The starting design is a 94-residue minibinder that lays two helices against a DUF305 domain-containing protein from Stenomitos frigidus.

Target sequence: MHHSMPMSQDAIKSMMMSMDLGAADDQFDQRFLNAMIPHHEGAVVMAQDALKKSKRPEIQALARDIIRSQEAEIKQMKQWQQAWYKQ

Starting design: DEDEEEREERRERRRAAMLEISQGIEQLAQMMRENRRRRREVLREMAHGDGSEEARRRRRRKMRQVAQGWAPLVPLFLHILRMMEELDEDDDDD

Folding the sequences together gives this model.
Amino acid sequence: MHHSMPMSQDAIKSMMMSMDLGAADDQFDQRFLNAMIPHHEGAVVMAQDALKKSKRPEIQALARDIIRSQEAEIKQMKQWQQAWYKQ
Amino acid sequence: DEDEEEREERRERRRAAMLEISQGIEQLAQMMRENRRRRREVLREMAHGDGSEEARRRRRRKMRQVAQGWAPLVPLFLHILRMMEELDEDDDDD
């Protein structure tokens, strides 16, 4: 039986397609941040759900590692976004 | 003999599933470590880079590598979760 998941297959596919960053032009860094932040936020939601629902310590440890690393990267990317493109 | 053969086949399937789960967890952990390393490199270059066009092109290539390295994270984690759910169902049936 499938446990409740926060992400659908369509959301996963959309995240994967948003990772196509296109050409290395003047807007590449902005596209990188615009794509990577939602991807990381989705990964955090998925891992939080797994942490609540899994009884296996290995999955719980992996989920905690995902949350910690992804949240650190989200914070950094949002700081870059504000510094470079706040206007 | 037939019942024992079925029990041995079930034990082997369980061992194979646990091995696959362990390999998946290690693969995901390796991917996360590699991506953390790449991210640290990008951060270092942003703090100490000279702003030349060459430095900006190098940073963009590394940013693309970071993005590409994270893209399979969700599918791999979901695959591991699915395998664990299947293993739990087998234990409940036994």

Because the structures and outcomes here come from modelling, experiments could tell a different story.

The binder's first helix rests L28 on target L62 and M32 on target I66, and its R39 forms a salt bridge with target E73. The second helix runs from target F28, met by binder R60 and R64, past binder W70 and F77, to target R56, which pairs with binder D88 and D91. Each mutant is made from the working design, the best so far, and compared with it.

The first mutant swaps F to S at position 77 and L to V at position 87, and it is a poorer predicted binder. In the second helix, F77 lies against target M46, A47, A50, L62, A63 and I66, whereas L87 only grazes target R56. The mutant cannot be placed reliably, so its contacts are unknown. A small polar serine would leave that hydrophobic patch unfilled, which is the likelier cause, though the swaps are not separated.

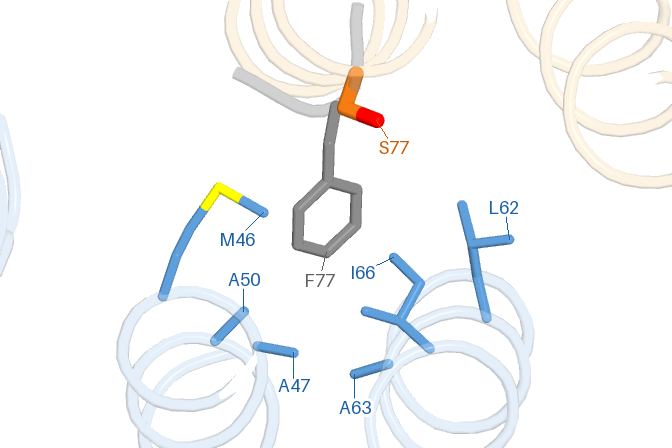
F to S at position 77, overlaid on the earlier pose near target M46, A47, L62 and I66, with the old side chain gray, the new one orange and target residues blue. These views use one predicted model apiece and draw its polar contacts as dashes; the text counts only contacts that most of the models share.

Swapping P to A at position 75 comes out ahead in the prediction and gives a new working design. The proline only brushes target I12, and alanine has no lasting contact. Proline lacks a backbone NH and tends to bend a helix, so removing it may let the second helix sit differently. The pose does shift: binder V42 and M46 reach target F32, while binder A67 leaves it and W70 loses its hydrogen bond to target E73.

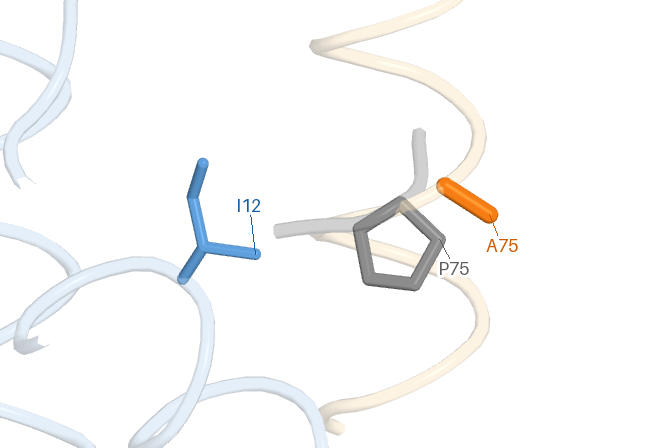
P to A at position 75, with target I12.

With I to L at position 80, the prediction is essentially unchanged, and the working design keeps isoleucine. This second-helix residue skims target I59, and leucine makes no consistent contact. Exchanging similar hydrophobic side chains at the margin of the interface seems to matter little.

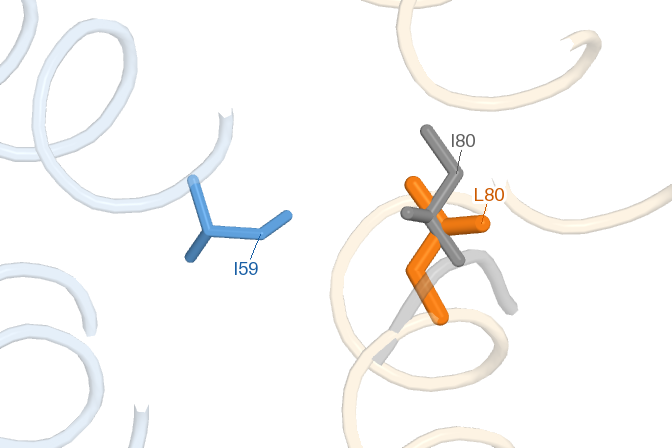
I to L at position 80, with target I59.

Combining F to Q at position 77 with E to G at position 89 is predicted to destabilize the complex severely. F77 sits on target M46, A47 and I66, E89 has no regular partner, and the mutant yields no trustworthy pose. Glutamine, like serine, brings a polar group to a nonpolar patch, which suggests the ring is needed. Glycine may also loosen the end of the helix, however, so the loss cannot be assigned to position 77 alone.

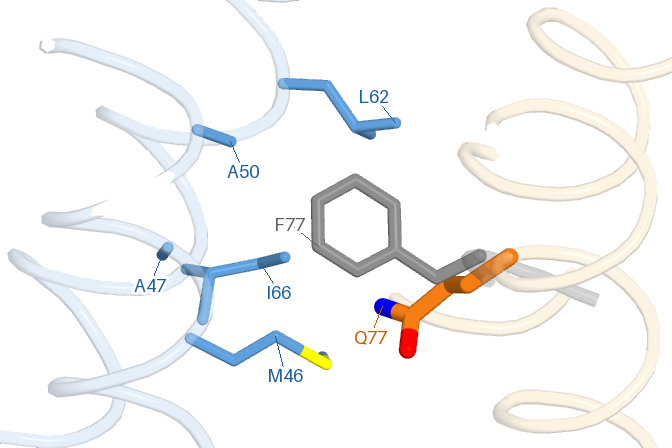
F to Q at position 77, overlaid on the earlier pose near target M46, A47 and I66.

The swap of A to K at position 29 makes a better predicted binder and is carried forward. Alanine, in the first helix, has no stable contact with the target, and the longer lysine just reaches target L62. So light a touch does not explain the gain.

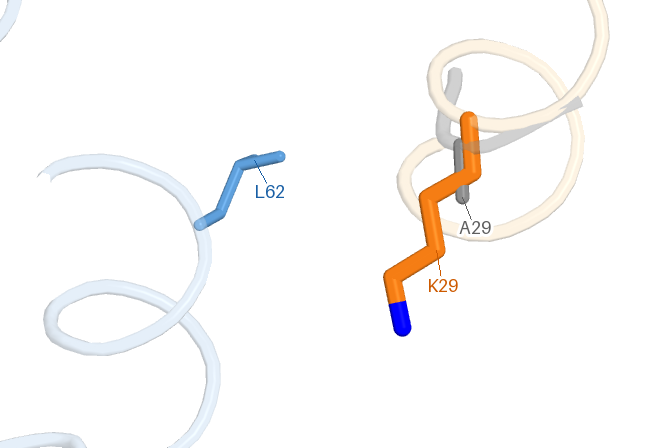
A to K at position 29, with target L62.

A mutant with R to Y at position 39 and E to G at position 89 comes out far behind in the prediction. R39 lies against target H40 and forms a salt bridge with target E73. Tyrosine lies against target F32, E73 and M77, but has no positive charge to offer the glutamate, and binder M46 slips off target F32. Position 89 stays clear of the target either way. The lost charge pair is a plausible cause, although the glycine could share the blame.

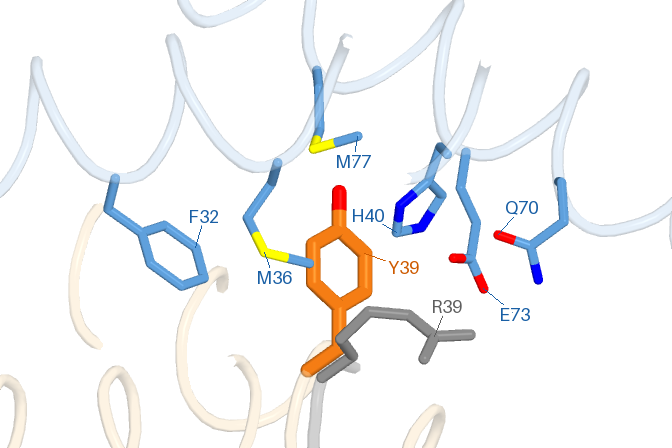
R to Y at position 39, with target F32, H40, E73 and M77.

Swapping L to W at position 28 and R to A at position 60 gives a much poorer predicted binder. In the first helix, tryptophan keeps leucine's contact with target L62 and extends to target I66, while binder M32 loses I66 and binder F77 loses target A47. The bulky ring may be crowding its neighbors. In the second helix, alanine still meets target A24 and F28, but with much less surface than arginine and no charge. Either swap could be responsible.

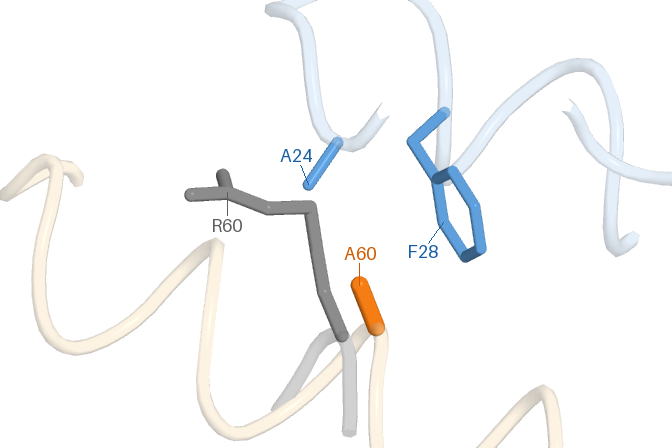
R to A at position 60, with target A24 and F28.

The pair W to Q at position 70 and M to A at position 84 comes out about level in the prediction and is not kept. Binder W70 covers target M19, H39, H40 and A43. Glutamine retains both histidines, adds target M36 and forms a hydrogen bond to the target's own Q70. At position 84, alanine keeps target I59 but lets go of R56. The pose shifts too, moving binder V42 from target F32 to W80. The partly polar site around position 70 apparently accepts an amide, with the new bond and repositioning perhaps offsetting the lost ring.

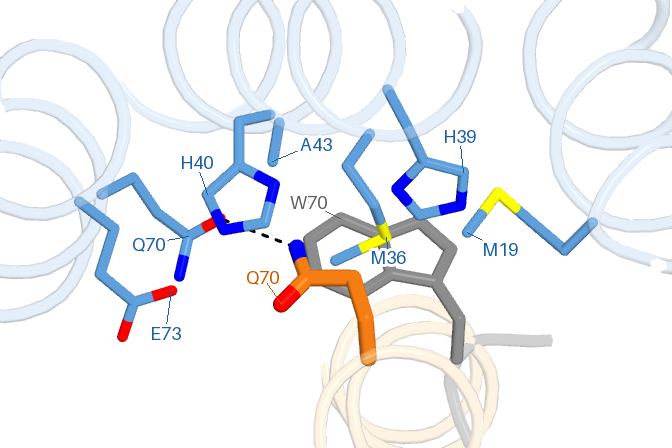
W to Q at position 70, with target M19, M36, H39, H40, A43 and Q70.

Changing L to P at position 28 is predicted to destabilize the complex greatly. Leucine rests on target L62, and with proline no dependable pose emerges. Proline probably both removes that hydrophobic contact and distorts the first helix where it meets the target.

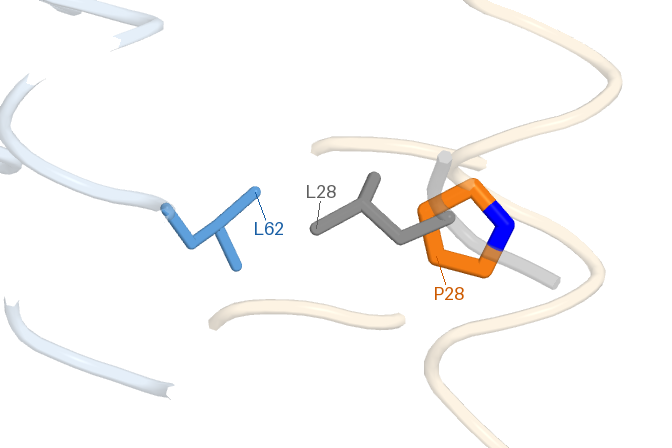
L to P at position 28, overlaid on the earlier pose near target L62.

Together, R to Q at position 40 and M to Q at position 63 are predicted to stabilize the complex, and both enter the working design. In the first helix, R40 only grazes target E73, and glutamine lightly touches both E73 and target Q76. In the second, M63 lies against target F28, D29 and F32. Glutamine keeps the two aromatic contacts and adds a hydrogen bond to D29. Similar in length to methionine but polar at the tip, it seems well matched to a spot where rings border an acid, though its share of the gain is unknown.

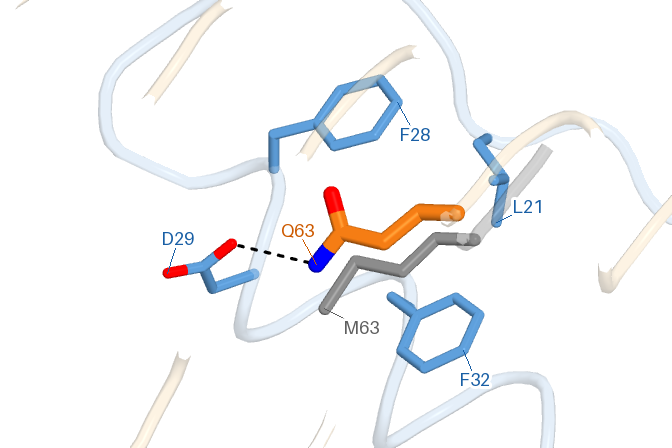
M to Q at position 63, with target F28, D29 and F32.

Swapping Q to I at position 63 and D to N at position 88 leaves the mutant far behind in the prediction. Isoleucine still meets target F28 and F32 but cannot form the hydrogen bond to D29. Near the end of the second helix, asparagine gives up aspartate's salt bridge with target R56 and merely brushes target K53. Binder A47 also loses target W84, and binder A67 loses target L21. Polar pairings vanish at both ends of the interface, and either loss may contribute.

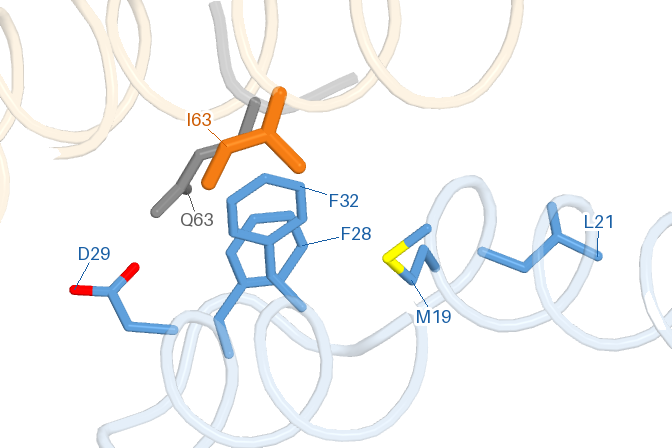
Q to I at position 63, with target F28, D29 and F32.

On its own, R to K at position 60 makes a poorer predicted binder. Both side chains touch target A24 and F28, but binder A67 loses target L21 in the mutant. Since the charge is preserved, shape may be the difference: arginine's flat guanidinium group can lie against an aromatic ring in a way that neither lysine nor alanine reproduces.

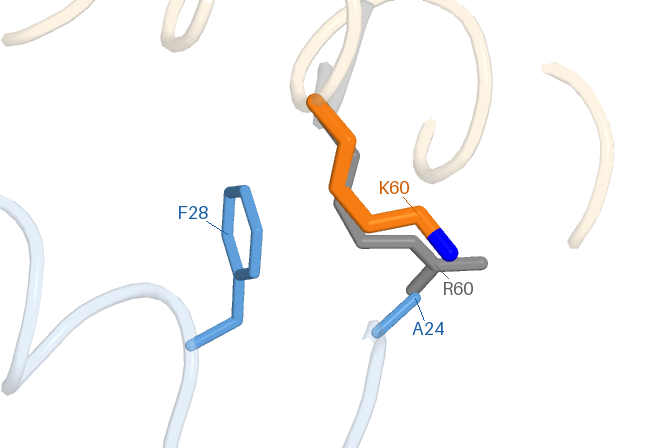
R to K at position 60, with target A24 and F28.

The mutant carrying M to V at position 84 and D to E at position 91 comes out ahead in the prediction and becomes the working design. Methionine touches target R56, E58 and I59, while the shorter valine meets only the hydrophobic I59. Aspartate pairs with target R56, and the longer glutamate forms salt bridges with both K55 and R56. Binder R14 also no longer sits close to the like-charged R56. Better charge matching at this loop is a reasonable explanation, but neither swap is tested alone.

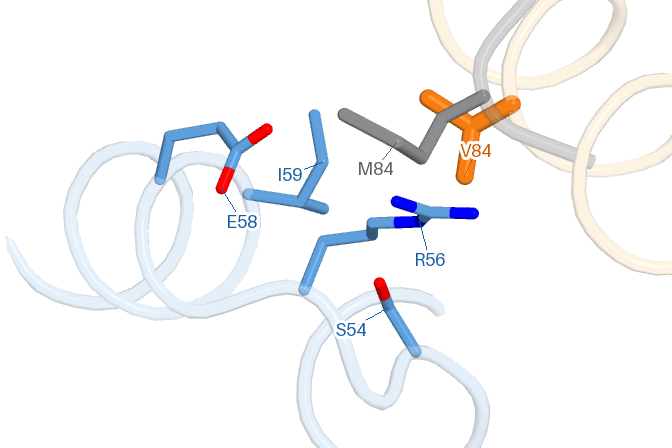
M to V at position 84, with target R56, E58 and I59.

Pairing M to A at position 46 with D to N at position 88 is predicted to destabilize the complex. From the first helix, binder M46 spans target D29, F32 and W84, and alanine reaches only W84. Asparagine forms a hydrogen bond to target R56 in place of the salt bridge. Binder W70 and V74 also lose target M16 and M17, respectively. Thinner packing on the aromatic patch and a weaker link to the arginine could each play a part.

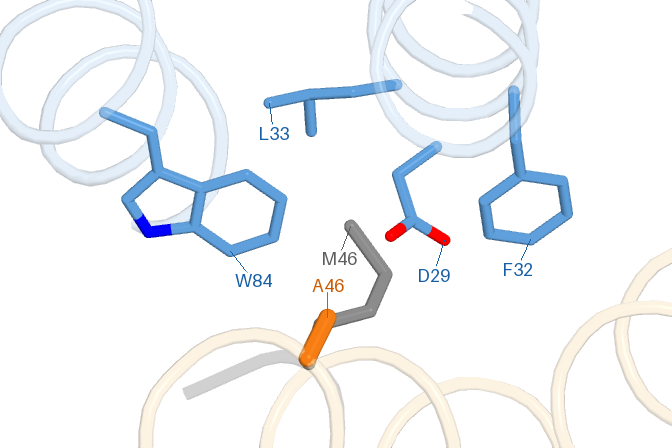
M to A at position 46, with target D29, F32 and W84.

Trimming L to A at position 78 makes no real difference to the prediction, and leucine stays. In the second helix it lies against target M46, which alanine only skims. Binder R39 loses a hydrogen bond to target H40, and binder L43 loses target M77, without evident cost. Position 78 may be peripheral because binder V74 and F77 also cover that methionine.

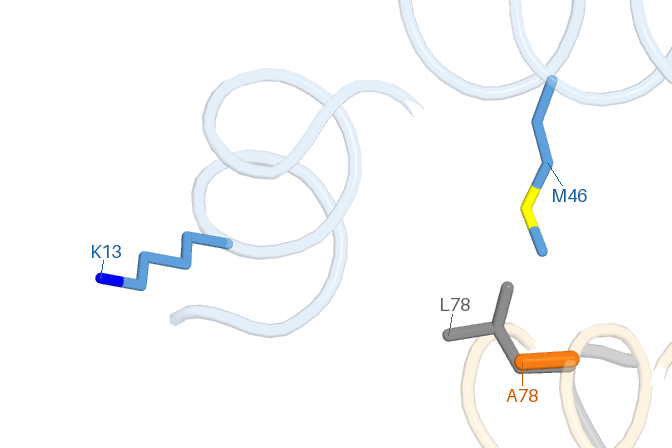
L to A at position 78, with target K13 and M46.

Swapping Q to A at position 68 leaves predicted binding about where it is and is not adopted. Neither residue holds a contact with the target, and both sit comfortably in a helix, which fits the lack of effect.

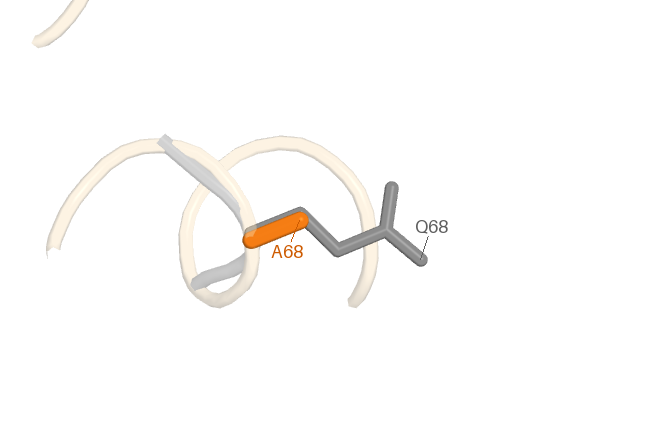
Q to A at position 68, with no target residue near enough to draw.

The swap of R to K at position 44 is neutral in the prediction, so arginine remains. From the first helix it just brushes target W80, and lysine makes no lasting contact. Binder W70 loses target M36 with no apparent penalty. The charge is conserved, and this position seems to contribute little to the interface.

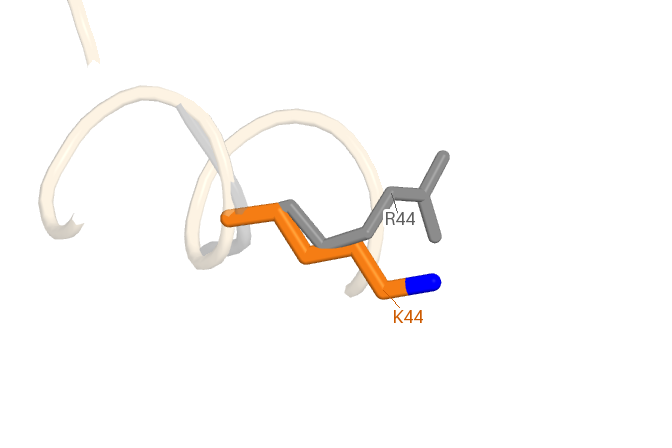
R to K at position 44, with no target residue near enough to draw.

The best design overall carries A to K at position 29, R to Q at 40, M to Q at 63, P to A at 75, M to V at 84 and D to E at 91. It is a far better predicted binder than the start, and its interface is modelled with confidence.

Final design: DEDEEEREERRERRRAAMLEISQGIEQLKQMMRENRRRRQEVLREMAHGDGSEEARRRRRRKQRQVAQGWAPLVALFLHILRMVEELDEDEDDD

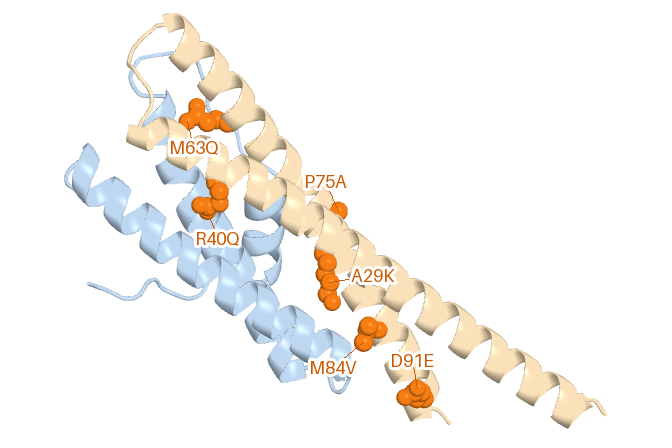
The whole final complex, with the target pale blue, the binder pale orange and the side chains that differ from the start shown as orange spheres.

The predictions favor a binder that covers this target's hydrophobic patches and answers the charges around them. Binder F77 fills the patch formed by target M46, A47, L62 and I66, with L28 on target L62 nearby, and binder M46 lies across target F32 and W84. At target F28, arginine is preferred to lysine at position 60, and glutamine at 63 can touch the rings while bonding to target D29. The favored charges are arginine at 39 for target E73, and acids at 88 and 91 for the target's K55 and R56 loop. Several of these preferences rest on paired swaps and are correspondingly less certain.

Binder W70 makes broad contact, yet glutamine is tolerated there in one pairing. A small hydrophobic residue suffices at 84, and positions 44, 68, 78 and 80 accept the swaps tried. The predictions argue against proline at 28 or 75, polar residues at 77 and loss of the salt bridges, and more tentatively against a bulky ring at 28, alanine at 46 or glycine at 89.